Scientist: What is the target?

Colleague: It is the EIIB subunit of a glucose PTS transporter, part of a bacterial system that phosphorylates sugar as it is imported.

Scientist: The target sequence is: MTSSVWTAPGSDVKGQSEPSGAHGSAGWSQAHSQRGHAMSKAEKIIAGLGGAGNIVEVEACITRLRTEVKDASLVNEGALKAAGAHGVLAAGTAVQVIVGPEADTLAEDIEDLL

Our starting binder is this nanobody: DVQLVESGGGLVQAGGSLRLSCAASGFTLDNSYEYWGRQAPGKGREWVSGILGEDGTIAYASSVKGRFTISRDNAKNTLYLQMNNLKPEDTALYYCARVDMYFDDHDDKEYWGQGTQVTVSS

Structure prediction before any mutation:
């Protein structure tokens, strides 16, 4: 199952991504992203899943992220909800995070950070 | 077959209030995610607020938190959005959507309404 960009009602839906775009990174030092940077939603979700090293796979399905993690004990449901998740369903190392209709964009952002 | 029909949009002065309704036909499943979205001219789509499941877990976009209230009347199969303290930047086509989630091999189903226009004048 895949759903892509959320589109206007009544239109044909084609799997396409939208608001995530390339943007210029500053030519600053390598540490600029760690200095005073407010964490994005994607970064908060990665942390709630136990960090990038704990994530095996992330895939969007309309309103949820379907994830596989290495160590389920590192998954922090409270942190995921604080990051904006509506709910978290875990079955062993398979973790589903319900995030709403921007799931495709969020999955792309997460994959770019892994 | 599910159809969603929004109503309650209109023209309102800044600071005013509107209540949007989204009447759904068809059977409601326990594993549904229902939400309001909006699209303003010159801007991308914006998720506004959603309700997950029969427990009614609710979330809001930061731009509307404290001003908008989502609710659902399960007996009438109707989703509401109470919008208070409206601002010109709230001007948009508002539409409701529903995703029926199946956690087995079945594909999820997504439905949306045609939308209702909200215009906030300064």
């Amino acid at each position: 199952m895949t759903s892509s960009v959320w589109t206007a009602p009544g239109s044909d839906v084609k799997g396409q991504s939208e608001p995530s775009g390339a943007h210029g990174s500053a030519g600053w030092s390598q540490a600029h992203s760690q200095r005073g940077h407010a964490m994005s939603k994607a970064e908060k979700i990665i942390a709630g899943l136990g960090g990038a090293g704990n994530i095996v796979e992330v895939e969007a399905c309309i309103t949820r992220l379907r994830t596989e993690v290495k160590d389920a004990s590192l998954v922090n449901e409270g942190a995921l909800k604080a990051a904006g998740a509506h709910g978290v369903l875990a079955a062993g190392t398979a973790v589903q995070v319900i995030v709403g209709p921007e799931a495709d964009t969020l999955a792309e952002d997460i994959e770019d950070l892994l | 077959d599910v159809q969603l029909v929004e109503s309650g949009g209109g023209l309102v002065q800044a600071g005013g209030s509107l209540r949007l309704s989204c009447a759904a036909s068809g059977f409601t499943l326990d594993n549904s995610y229902e939400y309001w979205g909006r699209q303003a001219p010159g801007k991308g789509r914006e998720w506004v607020s959603g309700i997950l499941g029969e427990d009614g877990t609710i979330a809001y976009a930061s731009s509307v938190k404290g001003r908008f209230t989502i609710s659902r009347d399960n007996a009438k199969n109707t989703l509401y959005l109470q919008m208070n303290n409206l601002k010109p930047e709230d001007t948009a086509l508002y539409y409701c959507a529903r995703v029926d989630m199946y956690f087995d091999d079945h594909d999820d189903k997504e439905y949306w309404g045609q939308g209702t226009q909200v215009t906030v004048s300064s």

Where does it sit?

Colleague: Against several strands and neighbouring loops. The target's strands present R64, R66, H86, L89, Q96 and I98, and its loops add I62, T63 and P101. Numbering runs sequentially along each chain, with no antibody scheme. All the structures and binding effects here are computed from modelled interfaces, not measured.

Scientist: The first round is M101->F in the binder's CDR3, where methionine only grazes the target's T63, R64 and I98. How does that affect the thermodynamic favourability of binding?

Colleague: It is predicted to rise sharply, making this the current lead. The binder shifts, and F101 rests against the target's R64, L89 and I98. A broad, rigid ring probably covers these aliphatic side chains and the arginine's stalk better than flexible methionine does.

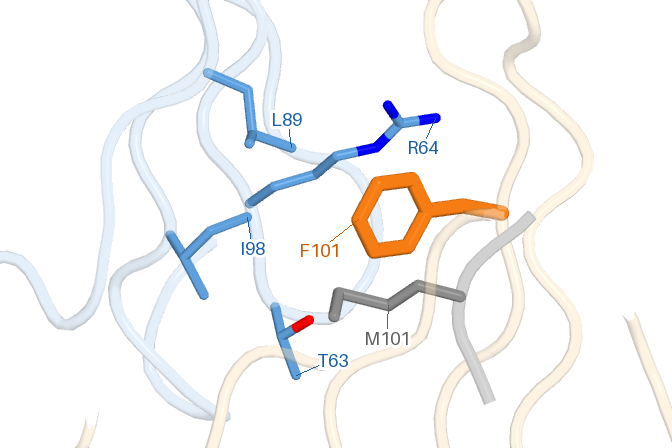
M101->F beside target T63, R64, L89 and I98, with the old side chain gray, the new one orange and target residues blue. These views use one predicted model apiece and draw its polar contacts as dashes; the description keeps to bonds found in a majority of the models.

Scientist: Take that ring lying against R64, L89 and I98, and make F101->Y. True or false: the binder no longer binds as well as the current lead.

Colleague: True, it is predicted to bind far less well, so F101 stays. No reliable bound arrangement emerges. Tyrosine adds only a hydroxyl, which may lack room or a hydrogen-bond partner in this greasy patch.

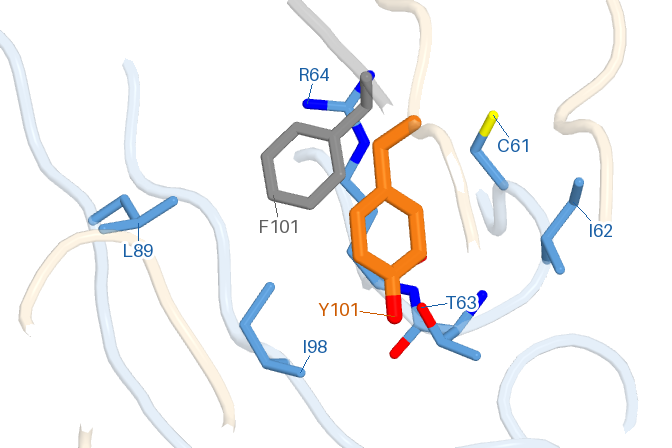
F101->Y laid onto the earlier pose, near target C61, I62, T63, R64, L89 and I98.

Scientist: Could A59->T with F101->I give a tighter hold? A59, in CDR2, touches the target's H86, and F101 covers the same patch as before.

Colleague: No, the modelled hold is looser, and neither swap is kept. T59 still meets H86, while I101 reaches R64 and L89 but misses I98. The binder moves, gaining a salt bridge from its D108 to target R66 but losing contacts that include its Y35 against target P101. Branched isoleucine may cover the patch less fully than a ring, though the threonine could share the blame.

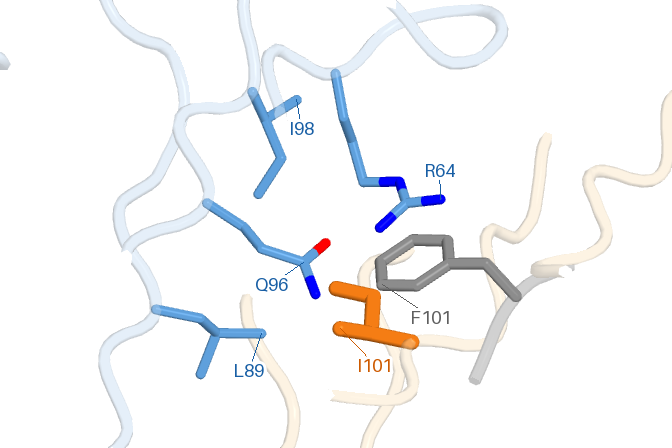
F101->I with target R64, L89, Q96 and I98.

Scientist: In CDR1, Y33 lies against the target's T63, H86 and I98 and hydrogen-bonds to H86. Suppose we introduce Y33->M. What happens to binding?

Colleague: It is expected to weaken greatly, so Y33 remains. The variant cannot be placed with confidence, but methionine has neither the ring nor the hydroxyl, so it plausibly gives up both packing and the hydrogen bond.

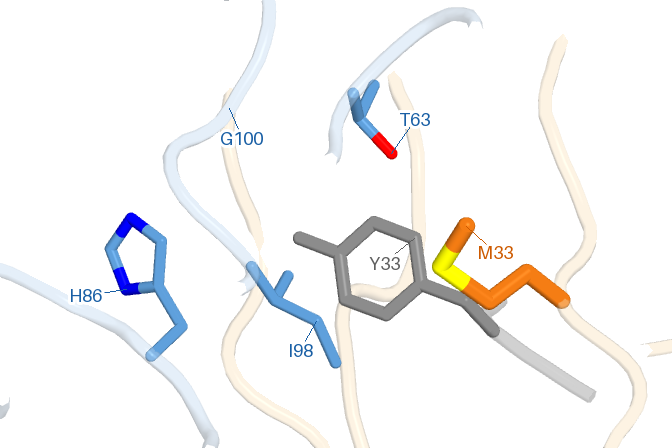
Y33->M with target T63, H86, I98 and G100.

Scientist: Y35, also in CDR1, leans on the target's P101. Does Y35->P strengthen the binder's grip?

Colleague: No, predicted binding gets much weaker, and the swap is dropped. There is no trustworthy complex to inspect. Aromatic faces pair well with proline rings, and this swap removes that pairing. A proline in the binder might also distort its backbone.

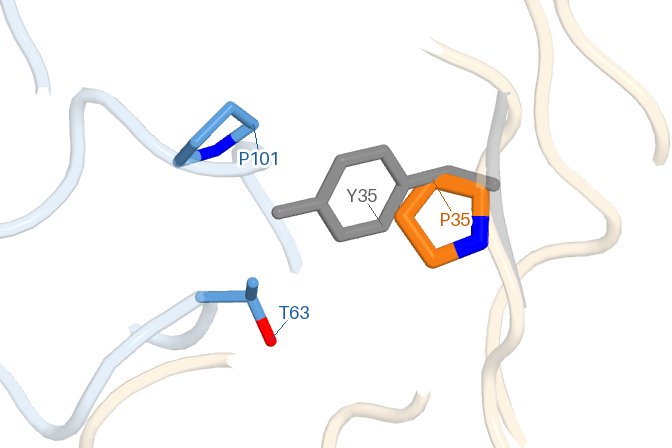
Y35->P laid onto the earlier pose, near target T63 and P101.

Scientist: Back to the binder's F101, on the target's R64, L89 and I98. How does F101->E look for binding?

Colleague: Very poor: computed binding deteriorates badly, and the current lead stands. The binder's placement becomes uncertain. Glutamate could in principle pair with R64, but burying a charge beside L89 and I98 probably costs more than that repays. Of the residues tried here, only phenylalanine offers a wholly nonpolar ring.

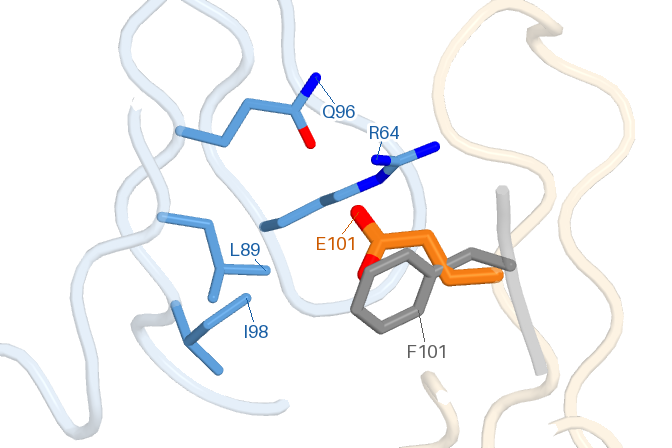
F101->E laid onto the earlier pose, near target R64, L89, Q96 and I98.

Scientist: F103 in CDR3 contacts the target's L89, A90, A91, A94 and Q96, with backbone hydrogen bonds to R64 and Q96. What does F103->D do to the favourability of binding?

Colleague: It falls steeply in the prediction, so F103 is retained. No dependable pose results. Aspartate has the same backbone groups, but its short, charged side chain is unlikely to replace a ring spread over leucine and alanines.

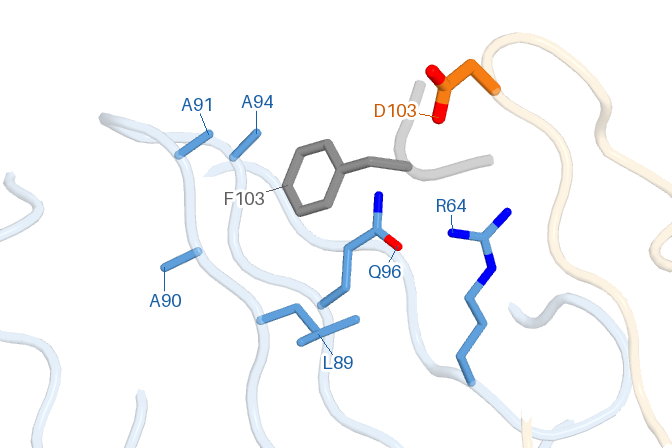
F103->D laid onto the earlier pose, near target R64, L89, A90, A91, A94 and Q96.

Scientist: Between those phenylalanines, Y102 makes a backbone hydrogen bond to the target's R64. True or false: with Y102->D, the binder falls short of the current lead.

Colleague: False; it is predicted to bind better, and it becomes the current lead. D102 keeps the backbone bond, and the binder's H106 gains a hydrogen bond to R64. With no packing against the target to lose here, a small acid may help by complementing the target's arginines or by settling the loop.

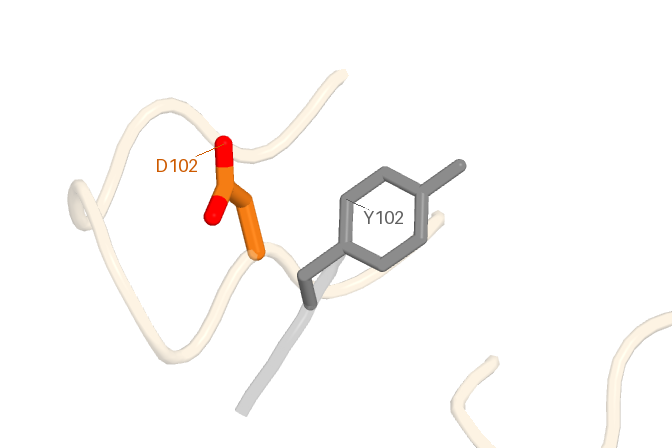
Y102->D, with no target residue close enough to be drawn.

Scientist: That H106, in CDR3, now hydrogen-bonds to the target's R64 and R66 and rests against R66. Could H106->W tighten the hold?

Colleague: No, the computed hold is far looser, so histidine stays. Tryptophan still lies against R66, but its only hydrogen bond is a backbone one to that residue. The binder shifts, and its Y35 leaves target P101. The bulky indole may be pushing the interface out of alignment.

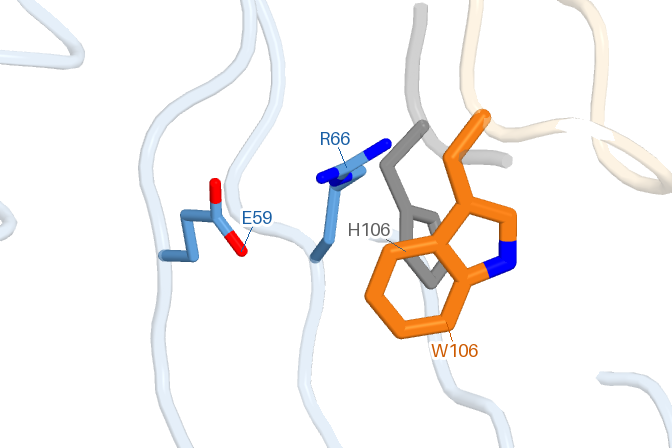
H106->W near target E59 and R66, with the old binder laid onto the new pose.

Scientist: Suppose we combine L52->H and D102->E. L52, in CDR2, touches the target's L89, and D102 has its backbone bond to R64. What happens?

Colleague: Binding is predicted to weaken, and both swaps are set aside. In a shifted pose, H52 reaches the target's G87, L89 and I98, and E102 keeps the backbone bond. Some contacts form elsewhere, but the binder's E54 leaves L89, while target R64 loses its packing with F103 and its hydrogen bond from H106. A polar histidine on a greasy surface or a longer acid in the loop could be responsible; this round cannot separate them.

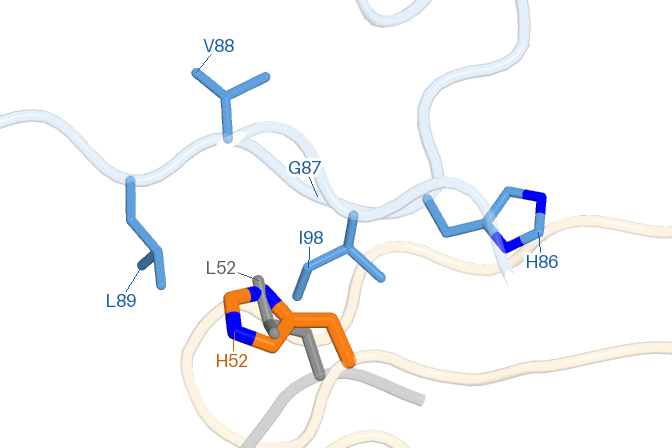
L52->H with target H86, G87, V88, L89 and I98.

Scientist: E110 in CDR3 sits against the target's I62. Does E110->Y strengthen binding?

Colleague: No, modelled binding gets much weaker, and the current lead is unchanged. The variant has no convincing docked position, so contacts cannot explain it. Perhaps a large, rigid ring does not fit beside that target loop.

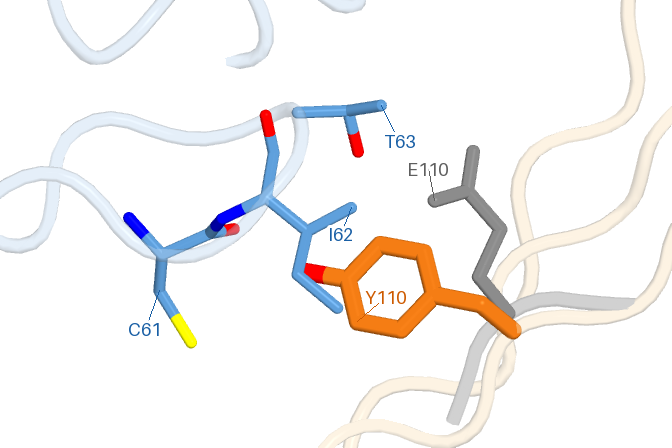
E110->Y laid onto the earlier pose, near target C61, I62 and T63.

Scientist: Returning to the binder's Y35 on target P101, how does Y35->A look?

Colleague: Poor, with a large predicted loss of binding, so tyrosine is kept. Again the bound geometry is unresolved. Alanine is much gentler on a backbone than proline, so the two results together suggest that the tyrosine side chain itself matters.

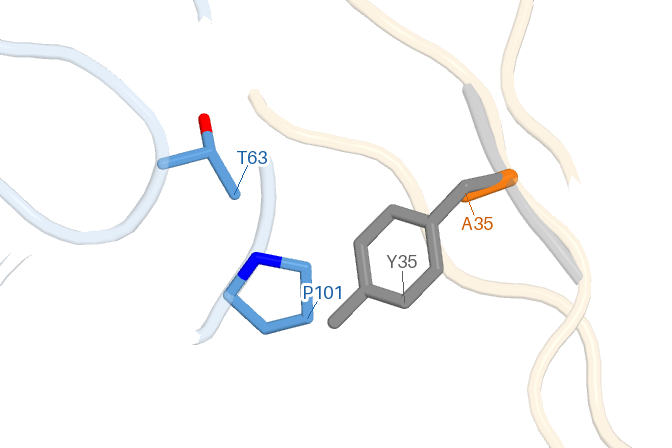
Y35->A laid onto the earlier pose, near target T63 and P101.

Scientist: This round pairs T57->S with E110->L. T57, in CDR2, just brushes the target's K81 and H86, while E110 meets I62. How is the favourability of binding affected?

Colleague: It goes up in the prediction, and both swaps join the current lead. The pose adjusts, with S57 still at the fringe and L110 against I62. Leucine plausibly suits an isoleucine neighbour, having neither glutamate's charge nor tyrosine's bulk. Still, neither swap appears alone, so the credit belongs to the pair.

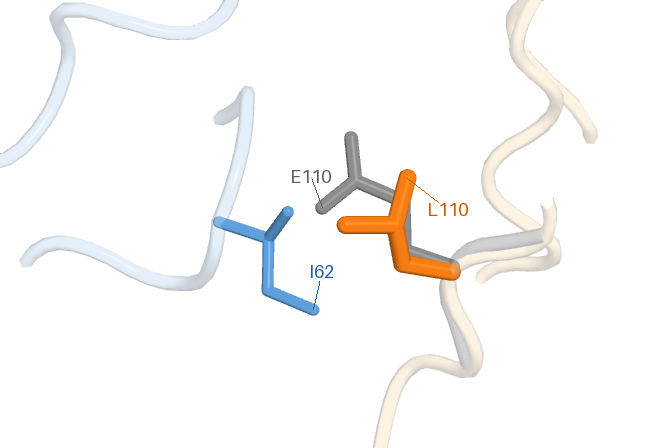
E110->L beside target I62, with the old binder laid onto the new pose.

Scientist: D108 in CDR3 touches the target's C61 and I62 and forms a salt bridge with R64. True or false: with D108->E, the binder no longer matches the current lead.

Colleague: False; it is expected to bind about as well, and D108 stays. Glutamate keeps those contacts, adding packing on R64 and a hydrogen bond to the I62 backbone. As the pose shifts, the binder's F103 gains the target's A90, A91 and A94 but leaves R64, its F101 leaves I98, and its H106 loses the bond to R64. The gains and losses seem to cancel.

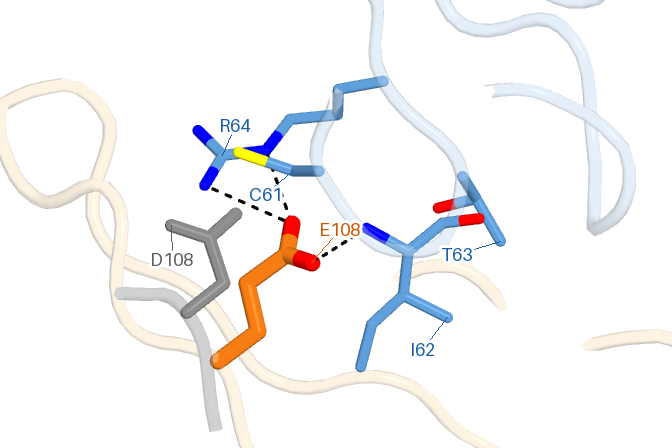
D108->E with target C61, I62, T63 and R64.

Scientist: E54 in CDR2 lies against the target's L89. Could E54->P give a tighter hold?

Colleague: Yes, a tighter hold is predicted, making this the current lead. P54 also touches L89, though the binder repositions and its F103 comes off that residue. The contacts alone don't explain the gain. Proline may help by removing a charge beside leucine or by stiffening CDR2.

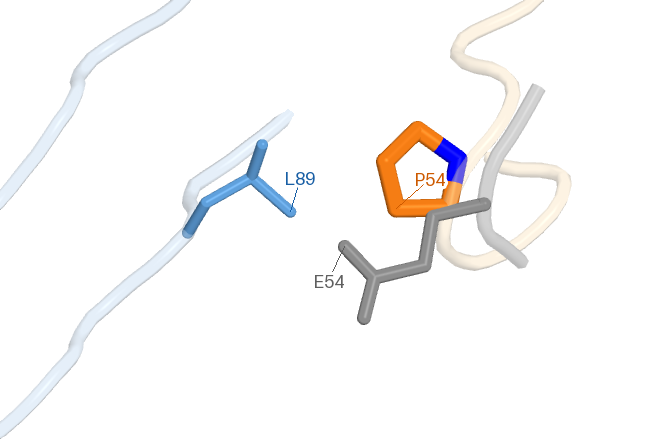
E54->P beside target L89, with the old binder laid onto the new pose.

Scientist: The binder's H106 now rests on target R66 and hydrogen-bonds to it. Suppose we make H106->S. What happens to binding?

Colleague: Little change is predicted, so the current lead keeps histidine. Serine gives up the packing but preserves a hydrogen bond to R66. Taken with the tryptophan result, that suggests a modestly sized polar side chain is enough here.

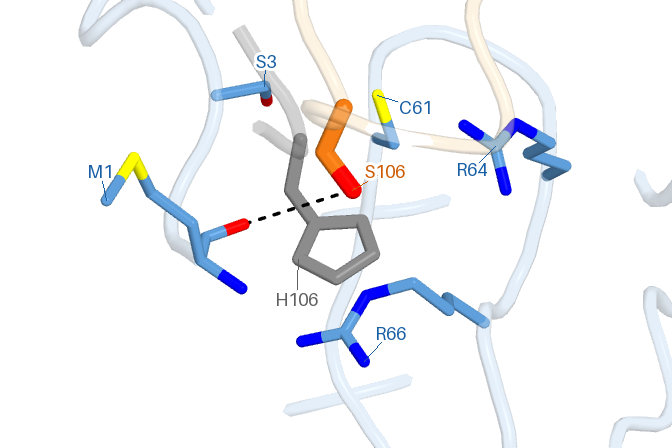
H106->S with target M1, S3, C61, R64 and R66.

Scientist: Which design comes out best overall?

Colleague: The one carrying E54->P, T57->S, M101->F, Y102->D and E110->L. It is predicted to bind far better than the start, with a confidently modelled interface. Its sequence is: DVQLVESGGGLVQAGGSLRLSCAASGFTLDNSYEYWGRQAPGKGREWVSGILGPDGSIAYASSVKGRFTISRDNAKNTLYLQMNNLKPEDTALYYCARVDFDFDDHDDKLYWGQGTQVTVSS

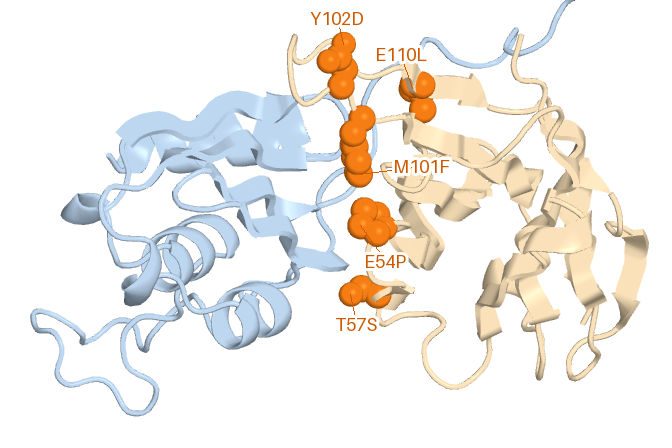
The final complex, with the target pale blue, the binder pale orange and side chains that differ from the start as orange spheres.

Scientist: So what does this target want from a binder?

Colleague: The predictions favour an aromatic core: the binder's F101 on target R64 and I98, F103 on R64 and Q96, Y33 at H86, and Y35 on P101. Around it, they favour an acid of either length at binder position 108 to pair with target R64, histidine or serine at 106 to hydrogen-bond with R66, aspartate at 102, and proline at 54 beside L89. Leucine at 110 against target I62 is favoured too, at least alongside serine at 57.

They argue against stripping the rings from binder positions 33, 35 or 103, putting a charge or even a hydroxyl at 101, and placing bulky aromatics at 106 or 110.